Researcher: The target is a peptidase M14 domain-containing protein from a bony vertebrate, and the binder is a nanobody. Both are numbered sequentially, without antibody conventions.

Target: LHLNWAMWMDCGVHAREWISPAFCQWFVREALGSYQHDSTMRRLMNHLRIFVMPVFNVDGYHYSWKTDRFWRKTRSKNAKYHCRGVDANRNWKVKWCDEGASRHPCDDTYCGPFPESEPEVRAAARFLRKNRKRLQAYISIHAYAQMLLYPYSYKYATIPNFNCVVSVWSQNAVTALYSAHGVRYRYGPASTTLYVSSGSSIDWAYRHGVPYAFAFELRDTGHYGFLLPEALITPTCTETMRAVRSIALGLLRKCTS

Starting nanobody: QVQLVESGGGLVQPGGSLRLSCAASGFTSDNIVMGWYRQAPGKQRELVARFLKDGNNDYADSVKGRFTISGDNAKNTVYLQMNSLKPEDTAVYYCNAKVLGPSSFYGDEDYWGQGTQVTVSS

The predicted pose of the binder on its target:
Amino acid sequence: LHLNWAMWMDCGVHAREWISPAFCQWFVREALGSYQHDSTMRRLMNHLRIFVMPVFNVDGYHYSWKTDRFWRKTRSKNAKYHCRGVDANRNWKVKWCDEGASRHPCDDTYCGPFPESEPEVRAAARFLRKNRKRLQAYISIHAYAQMLLYPYSYKYATIPNFNCVVSVWSQNAVTALYSAHGVRYRYGPASTTLYVSSGSSIDWAYRHGVPYAFAFELRDTGHYGFLLPEALITPTCTETMRAVRSIALGLLRKCTS
Amino acid sequence: QVQLVESGGGLVQPGGSLRLSCAASGFTSDNIVMGWYRQAPGKQRELVARFLKDGNNDYADSVKGRFTISGDNAKNTVYLQMNSLKPEDTAVYYCNAKVLGPSSFYGDEDYWGQGTQVTVSS
Repeated sequence: LHLNWAMWMDCGVHAREWISPAFCQWFVREALGSYQHDSTMRRLMNHLRIFVMPVFNVDGYHYSWKTDRFWRKTRSKNAKYHCRGVDANRNWKVKWCDEGASRHPCDDTYCGPFPESEPEVRAAARFLRKNRKRLQAYISIHAYAQMLLYPYSYKYATIPNFNCVVSVWSQNAVTALYSAHGVRYRYGPASTTLYVSSGSSIDWAYRHGVPYAFAFELRDTGHYGFLLPEALITPTCTETMRAVRSIALGLLRKCTS
Repeated sequence: QVQLVESGGGLVQPGGSLRLSCAASGFTSDNIVMGWYRQAPGKQRELVARFLKDGNNDYADSVKGRFTISGDNAKNTVYLQMNSLKPEDTAVYYCNAKVLGPSSFYGDEDYWGQGTQVTVSS
């Protein structure tokens, strides 16, 4: 008997992180294009349902192309303030708007008027709850910092399945990424690797029974930042694909505490 | 201390030109992005132009083709050349310096000049 597990990956949560949507599109194209000749990819696609949300924050993404390259948030209107938008990665119903989020509508880390106020977050949360019995991995693709992050974001503490997340998924994923171009990623809990923040998608996914929740922070480490050159898109996507495939392969192997 | 010093505003006839400049000092980070916002009476502050080091500068739709932003990275200075000015361009123009937060977890820090008045009238 085989397991009918599922994996979710979203991109483009923050508008200005353009390499993220580019990777989701790359992933879909590569997975579909290699199915016939790549036995590893065929095995993954035959045994896992893979859900991909290529552009989570479509309104913000459009605005970043048209008007403000460094836009981060959604574009929802605020009735009392001239500024728009909510940080979609502070809007999830998990320690919502505690430490590391702002209650002020004009701030870049604004948590929103209430949890799941953003249609994008609400729709994703509904889909994830509907599929929670099969979901084994949640992956959110961000930029930049060259990091692979796992829970918790909202507090300093070790997750119960630490051994599997660290020794099996994180180490293998960053090693696989490194093998493409020698790019080094750090990995660890989001709270200690970056800083404490609340209302994040990886904490929400983990709280709701997804055992392997990850956030990627793609290239680079600050030389180009969000303005990653076009020439670096293919190398970044190639190495990131190896890391995501490593995580997906890990789901087909059992990991016991 | 962080300082933004604006200059170049004034009164001009429709169809005329003005050049704004803004010099930034006191920043310790090299990850600074500079641009211009404006606020007309009774309206919200809006992005006018932002200087990007990759050459794909930001412009509001209302100013494309008429305004040009440029910069001198060695001096942390940004310039806004405003041509074919219209009465609707009348506003207080604010220099903005944004210190970018790294990664998806951080917000940015925004710094503002005191503003310079641009008035377009016959």

What does the site look like?

Modeller: It is mostly loops. The binder's CDR3 reaches a polar pocket around target H142 and E217, beside a hydrophobic patch of L149, A190, L194 and Y195. CDR1 and CDR2 meet around target F70. These structures and all effects on binding are computed estimates, not measurements.

Researcher: Is predicted binding impaired by N31→L in CDR1?

Modeller: Yes, impaired. Binder N31 hydrogen-bonds to target Y144, whereas leucine only grazes Y144 and G222. It probably gives up a polar contact for too little packing.

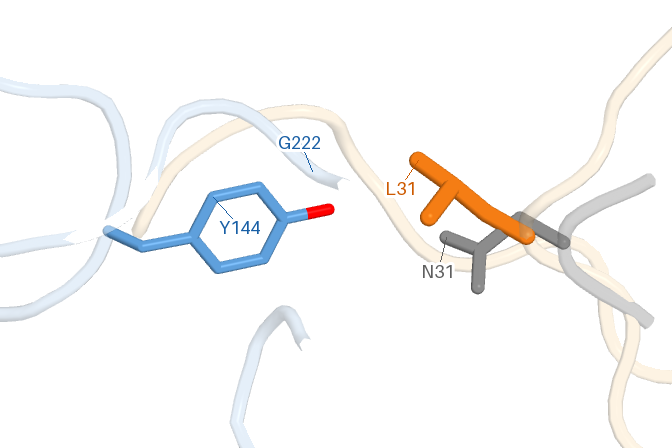
N31→L beside target Y144 and G222, with the old side chain gray, the new one orange and target residues blue. In every panel, a dashed line is a polar contact in that particular model; only those that persist from model to model count as bonds in the text.

Researcher: In the model, does S104→H in CDR3 tighten or loosen the complex?

Modeller: It loosens it. Binder S104 hydrogen-bonds to target H142 and E217, and its backbone to R72 and E217. The histidine variant has no reliable pose, so crowding by the ring is only a guess.

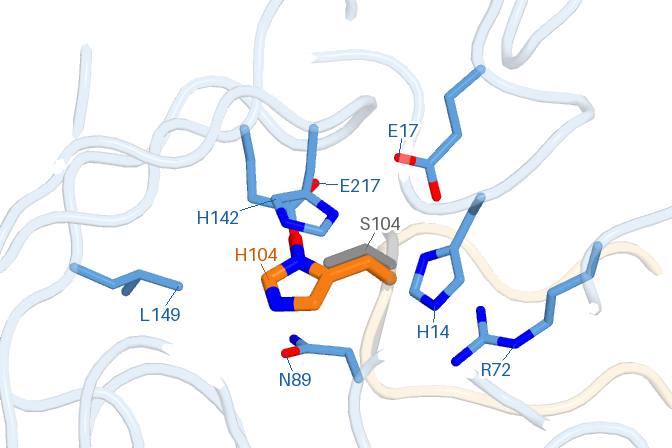
S104→H among target H14, E17, H142 and E217.

Researcher: Tighter or looser binding after L52→F in CDR2?

Modeller: Much looser, the prediction says. Binder L52 rests against target R69 and F70. With phenylalanine the placement is uncertain; the ring may lack room among its present neighbours.

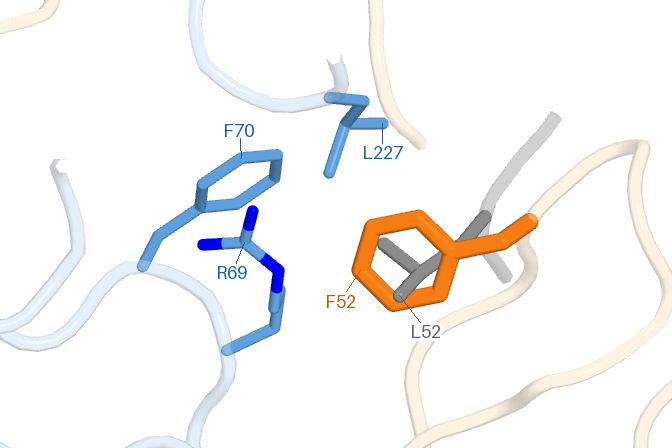
L52→F with target R69, F70 and L227.

Researcher: Do S103→Y and S104→D in CDR3 undermine the working design?

Modeller: Yes, they undermine its predicted binding. Tyrosine trades a backbone hydrogen bond with target Y144 for packing against A145, M147 and L194. Aspartate loses serine's hydrogen bonds and sits near the like-charged target E17 and E217. Binder F105 also loses its contacts with R90, A190 and L194. Repulsion is plausible, but neither edit is isolated.

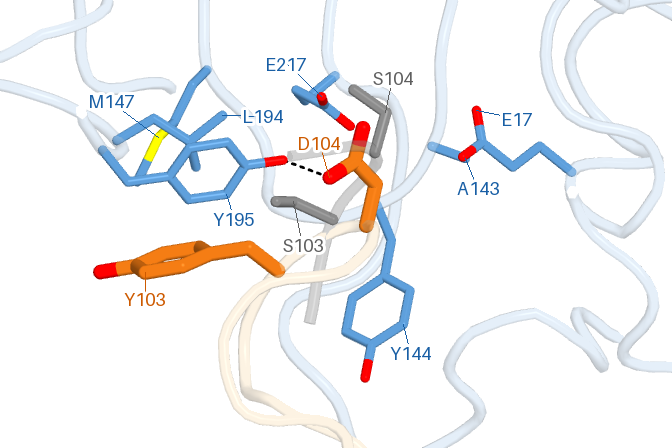
S103→Y and S104→D with target E17, Y144, M147 and E217.

Researcher: What's the likely effect of D108→Y in CDR3?

Modeller: Likely a large loss in binding. Binder D108 forms a salt bridge with target R16, despite lying near the target's own D108. Neutral tyrosine cannot form that bridge, which may matter, though the variant yields no dependable structure.

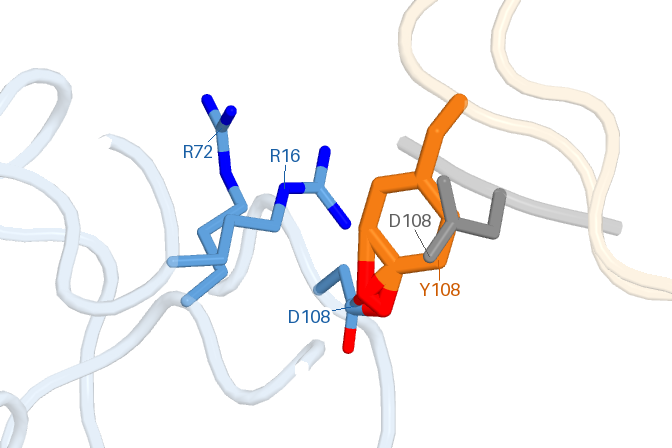
D108→Y with target R16, R72 and D108.

Researcher: Would you expect V33→A in CDR1, together with L52→F, to loosen the hold?

Modeller: No, the predicted hold is about unchanged. Both positions still touch target F70, and F52 keeps R69 and adds L227, while binder K53 loses its bond to H223. Since L52→F alone fares so poorly, alanine apparently compensates, perhaps by making room for the ring. The starting sequence remains the working design.

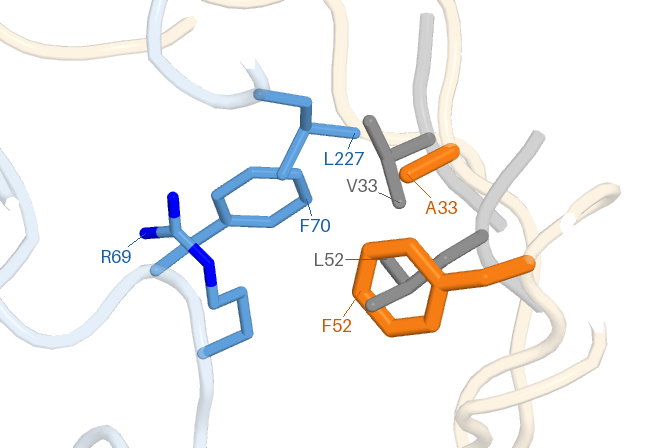
V33→A and L52→F with target R69, F70 and L227.

Researcher: Is predicted binding impaired by V33→I?

Modeller: Yes, severely. Binder V33 lies against target F70, and with isoleucine the model finds no convincing arrangement. Even one extra carbon may be awkward here.

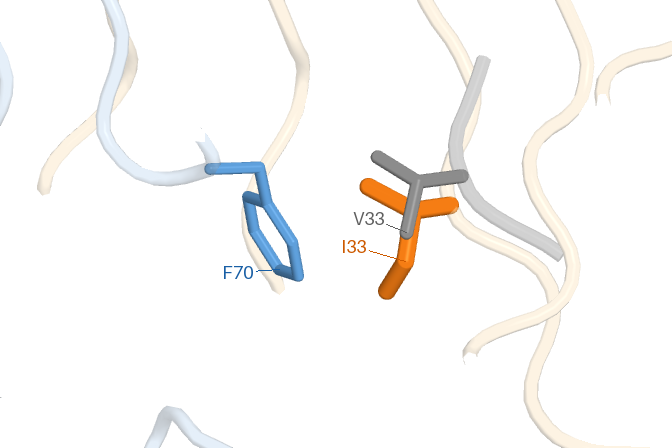
V33→I beside target F70.

Researcher: Does S104→I tighten or loosen the modelled complex?

Modeller: It loosens it. Isoleucine contacts target H142, L149 and E217, and its backbone bonds to R90 and E217. But it has no hydroxyl, and packing seems a poor substitute for serine's side-chain hydrogen bonds.

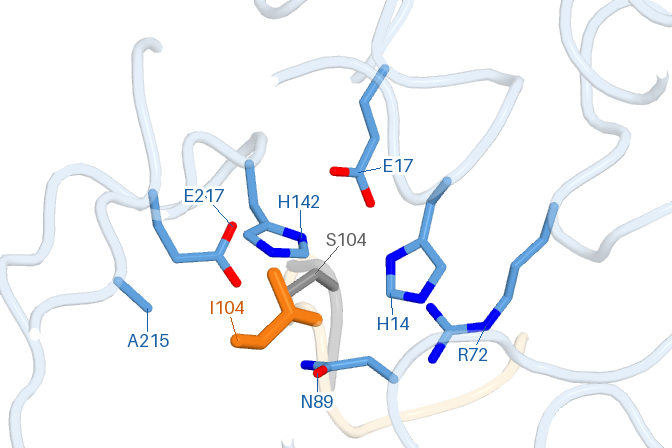
S104→I with target H14, E17, H142 and E217.

Researcher: Tighter or looser after D54→E in CDR2 plus S103→A?

Modeller: Looser, by prediction. Binder D54 only brushes target L227, and S103 bonds to Y144 through its backbone, which alanine could also do. The new pose is unreliable, and the contacts explain neither the loss nor which edit causes it.

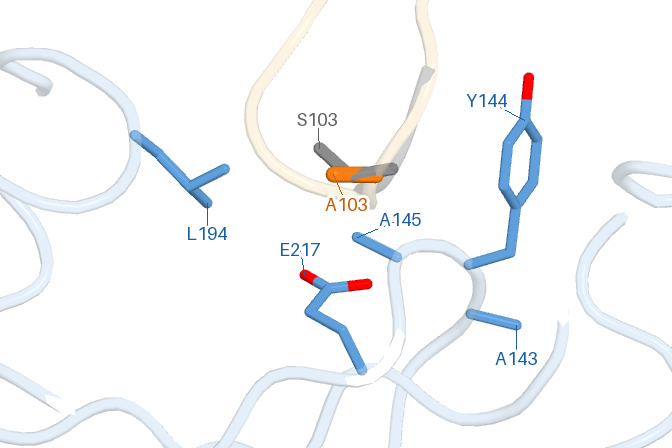
S103→A with target A143, Y144 and A145.

Researcher: Does L100→I in CDR3 undermine what the working design does well?

Modeller: No, it builds on it, with stronger predicted binding. Leucine touches target F70; isoleucine reaches F70, Y144 and F226. Branching nearer the backbone seems to suit this aromatic cluster. Binder S104 also exchanges its side-chain bond to E217 for bonds to H14 and E17. I100 joins the working design.

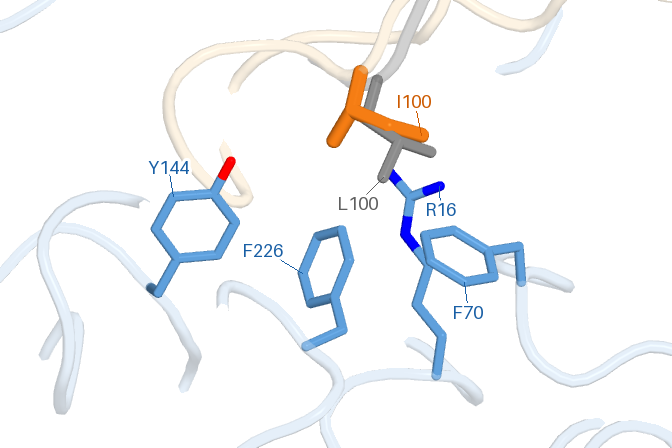
L100→I with target F70, Y144 and F226.

Researcher: What's the likely effect of K53→F in CDR2?

Modeller: Likely a loss in binding. Binder K53 donates a hydrogen bond to the backbone of target H223. Phenylalanine has no side-chain donor and merely skims L227, so little appears to replace that bond.

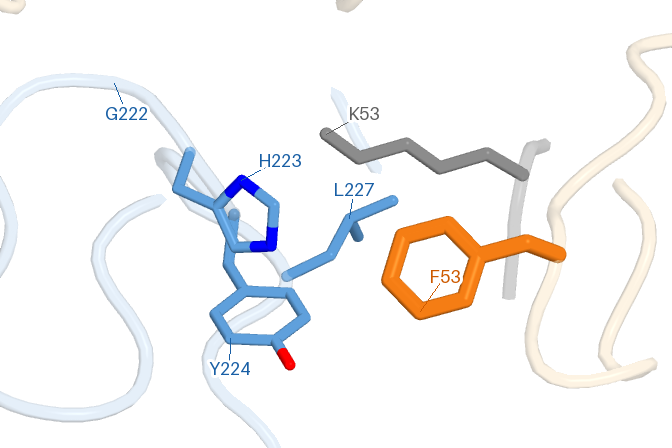
K53→F with target H223, Y224 and L227.

Researcher: Would you expect D58→S in CDR2 with F105→Y in CDR3 to loosen the hold?

Modeller: No, the predicted hold tightens greatly. Serine keeps the hydrogen bond to target R69's backbone and, though it packs less, removes a negative charge near target D68. Tyrosine keeps the backbone bonds to R90 and Y195 and the contacts with L149, A190 and L194, and adds packing on Y195. Less repulsion, a better ring fit or both could be responsible. Both edits enter the working design.

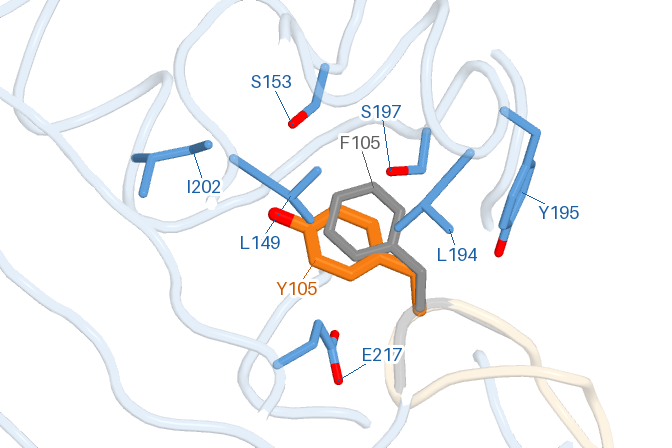
F105→Y with target L149, L194 and Y195.

Researcher: Is predicted binding impaired by K53→Q with S104→W?

Modeller: Yes, heavily. Glutamine loses lysine's contacts with target H223 and Y224. Tryptophan bonds to E217 but gives up H14, E17 and H142, spreading onto L149, A190 and L194. Binder Y105 loses L149, and Y106 its bond to R72. The large ring probably disturbs the loop, though either edit could contribute.

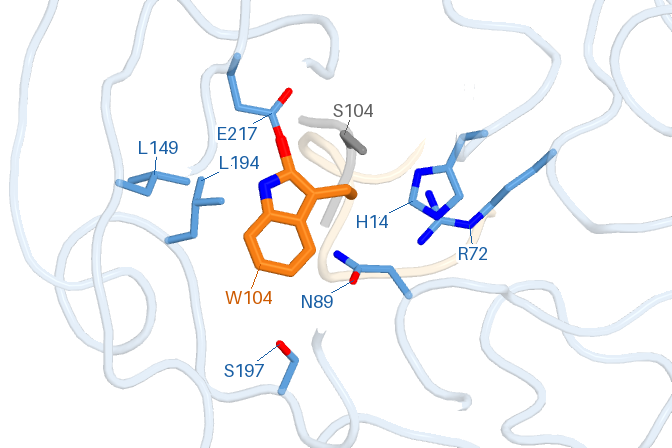
S104→W with target H14, L149, L194 and E217.

Researcher: In the model, do Y106→F and D108→T in CDR3 tighten or loosen the complex?

Modeller: They loosen it. Phenylalanine preserves the backbone bond to target R72 and the packing on Y195. Threonine replaces repulsion from target D108 with a hydrogen bond, but forfeits the R16 salt bridge. That bridge is the natural suspect, although the paired edits leave it unproven.

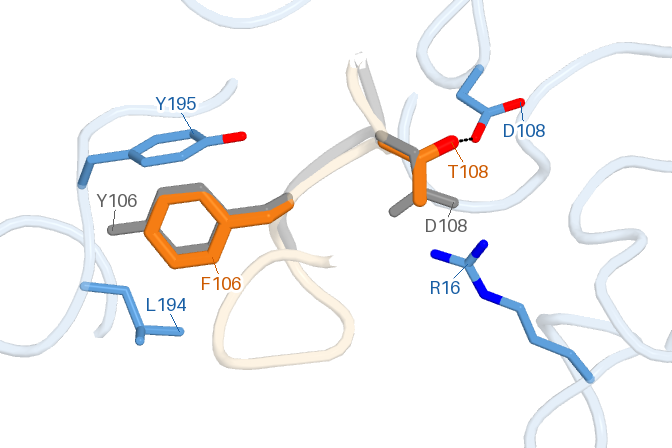
Y106→F and D108→T with target R16, D108 and Y195.

Researcher: Tighter or looser after S104→R?

Modeller: Predicted looser. A positive charge might seem suited to target E17 and E217, yet arginine pairs with neither, meeting Y195 and the backbone of Y144 instead. Serine's bonds vanish, and binder Y105 loses R90 and L149. Arginine is presumably too long for the pocket.

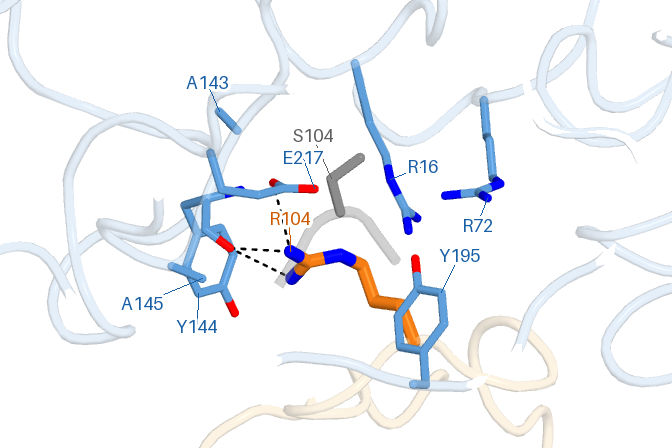
S104→R with target Y144, Y195 and E217, the old binder overlaid on the new pose.

Researcher: Does V33→I undermine the working design now that it carries I100, S58 and Y105?

Modeller: Yes, it undermines predicted binding, though less sharply than before. Isoleucine touches target F70 as valine does, and binder D61 gains a salt bridge with target K66. The contacts don't account for the loss; limited room remains a possibility.

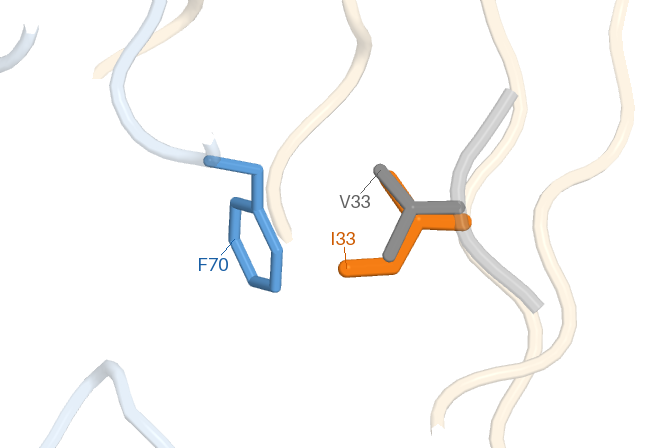
V33→I against target F70.

Researcher: What's the likely effect of L52→Q with Y105→E?

Modeller: Likely a large loss in binding. Glutamine still touches target R69 and F70. Glutamate gains a salt bridge with R90 and a hydrogen bond to N89, but loses packing on L149, A190 and Y195 and brings negative charge near E217. Losing the ring plausibly outweighs those gains, though glutamine may share the blame.

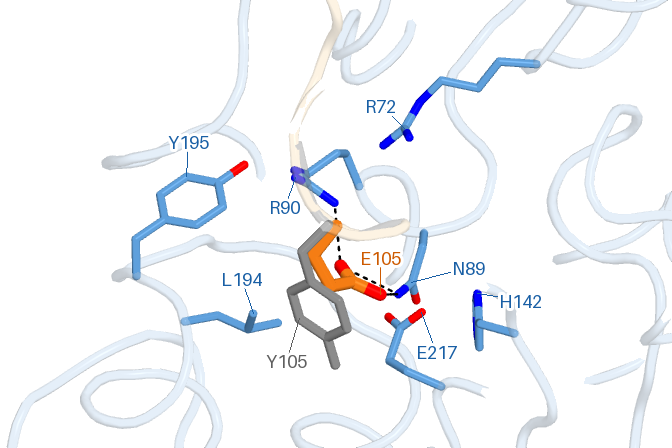
Y105→E with target N89, R90, L194 and E217.

Researcher: Which design comes out best overall?

Modeller: The one carrying L100→I, D58→S and F105→Y. It has a confidently modelled interface and is predicted to bind far better than the start.

Final nanobody: QVQLVESGGGLVQPGGSLRLSCAASGFTSDNIVMGWYRQAPGKQRELVARFLKDGNNSYADSVKGRFTISGDNAKNTVYLQMNSLKPEDTAVYYCNAKVIGPSSYYGDEDYWGQGTQVTVSS

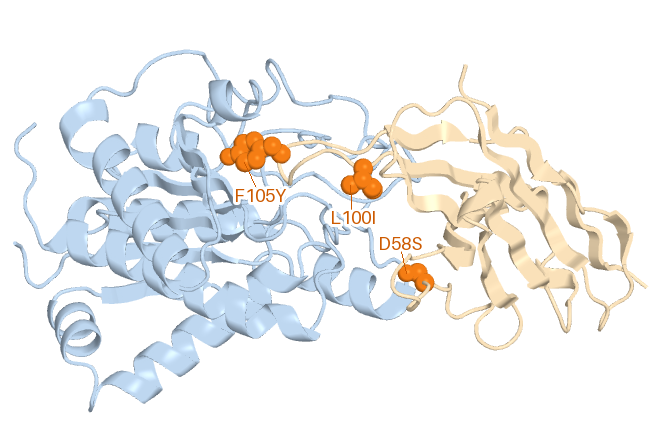
The final complex, with the target pale blue, the binder pale orange and side chains that differ from the start as orange spheres.

Researcher: What does this target want from a binder?

Modeller: In CDR3, the predictions favor a small hydroxyl side chain at 104, bonding to target H14, E17 and H142; every variant with something larger there fares worse. They favor isoleucine at 100 against F70 and F226, an aromatic ring at 105 on the hydrophobic patch, and aspartate at 108 facing R16. The backbones of 104 to 106 should keep their bonds to R72, R90, Y195 and E217.

Elsewhere, they favor hydrogen-bonding side chains at binder 31 and 53, and modest hydrophobic ones at 33 and 52 around target F70. Neutral serine at 58 does well, though it appears only alongside Y105. Avoid enlarging 33, placing phenylalanine at 52 without making room, or trading these hydrogen bonds for hydrophobic bulk. Acids near target E217 also look unfavorable, though that evidence comes only from paired edits.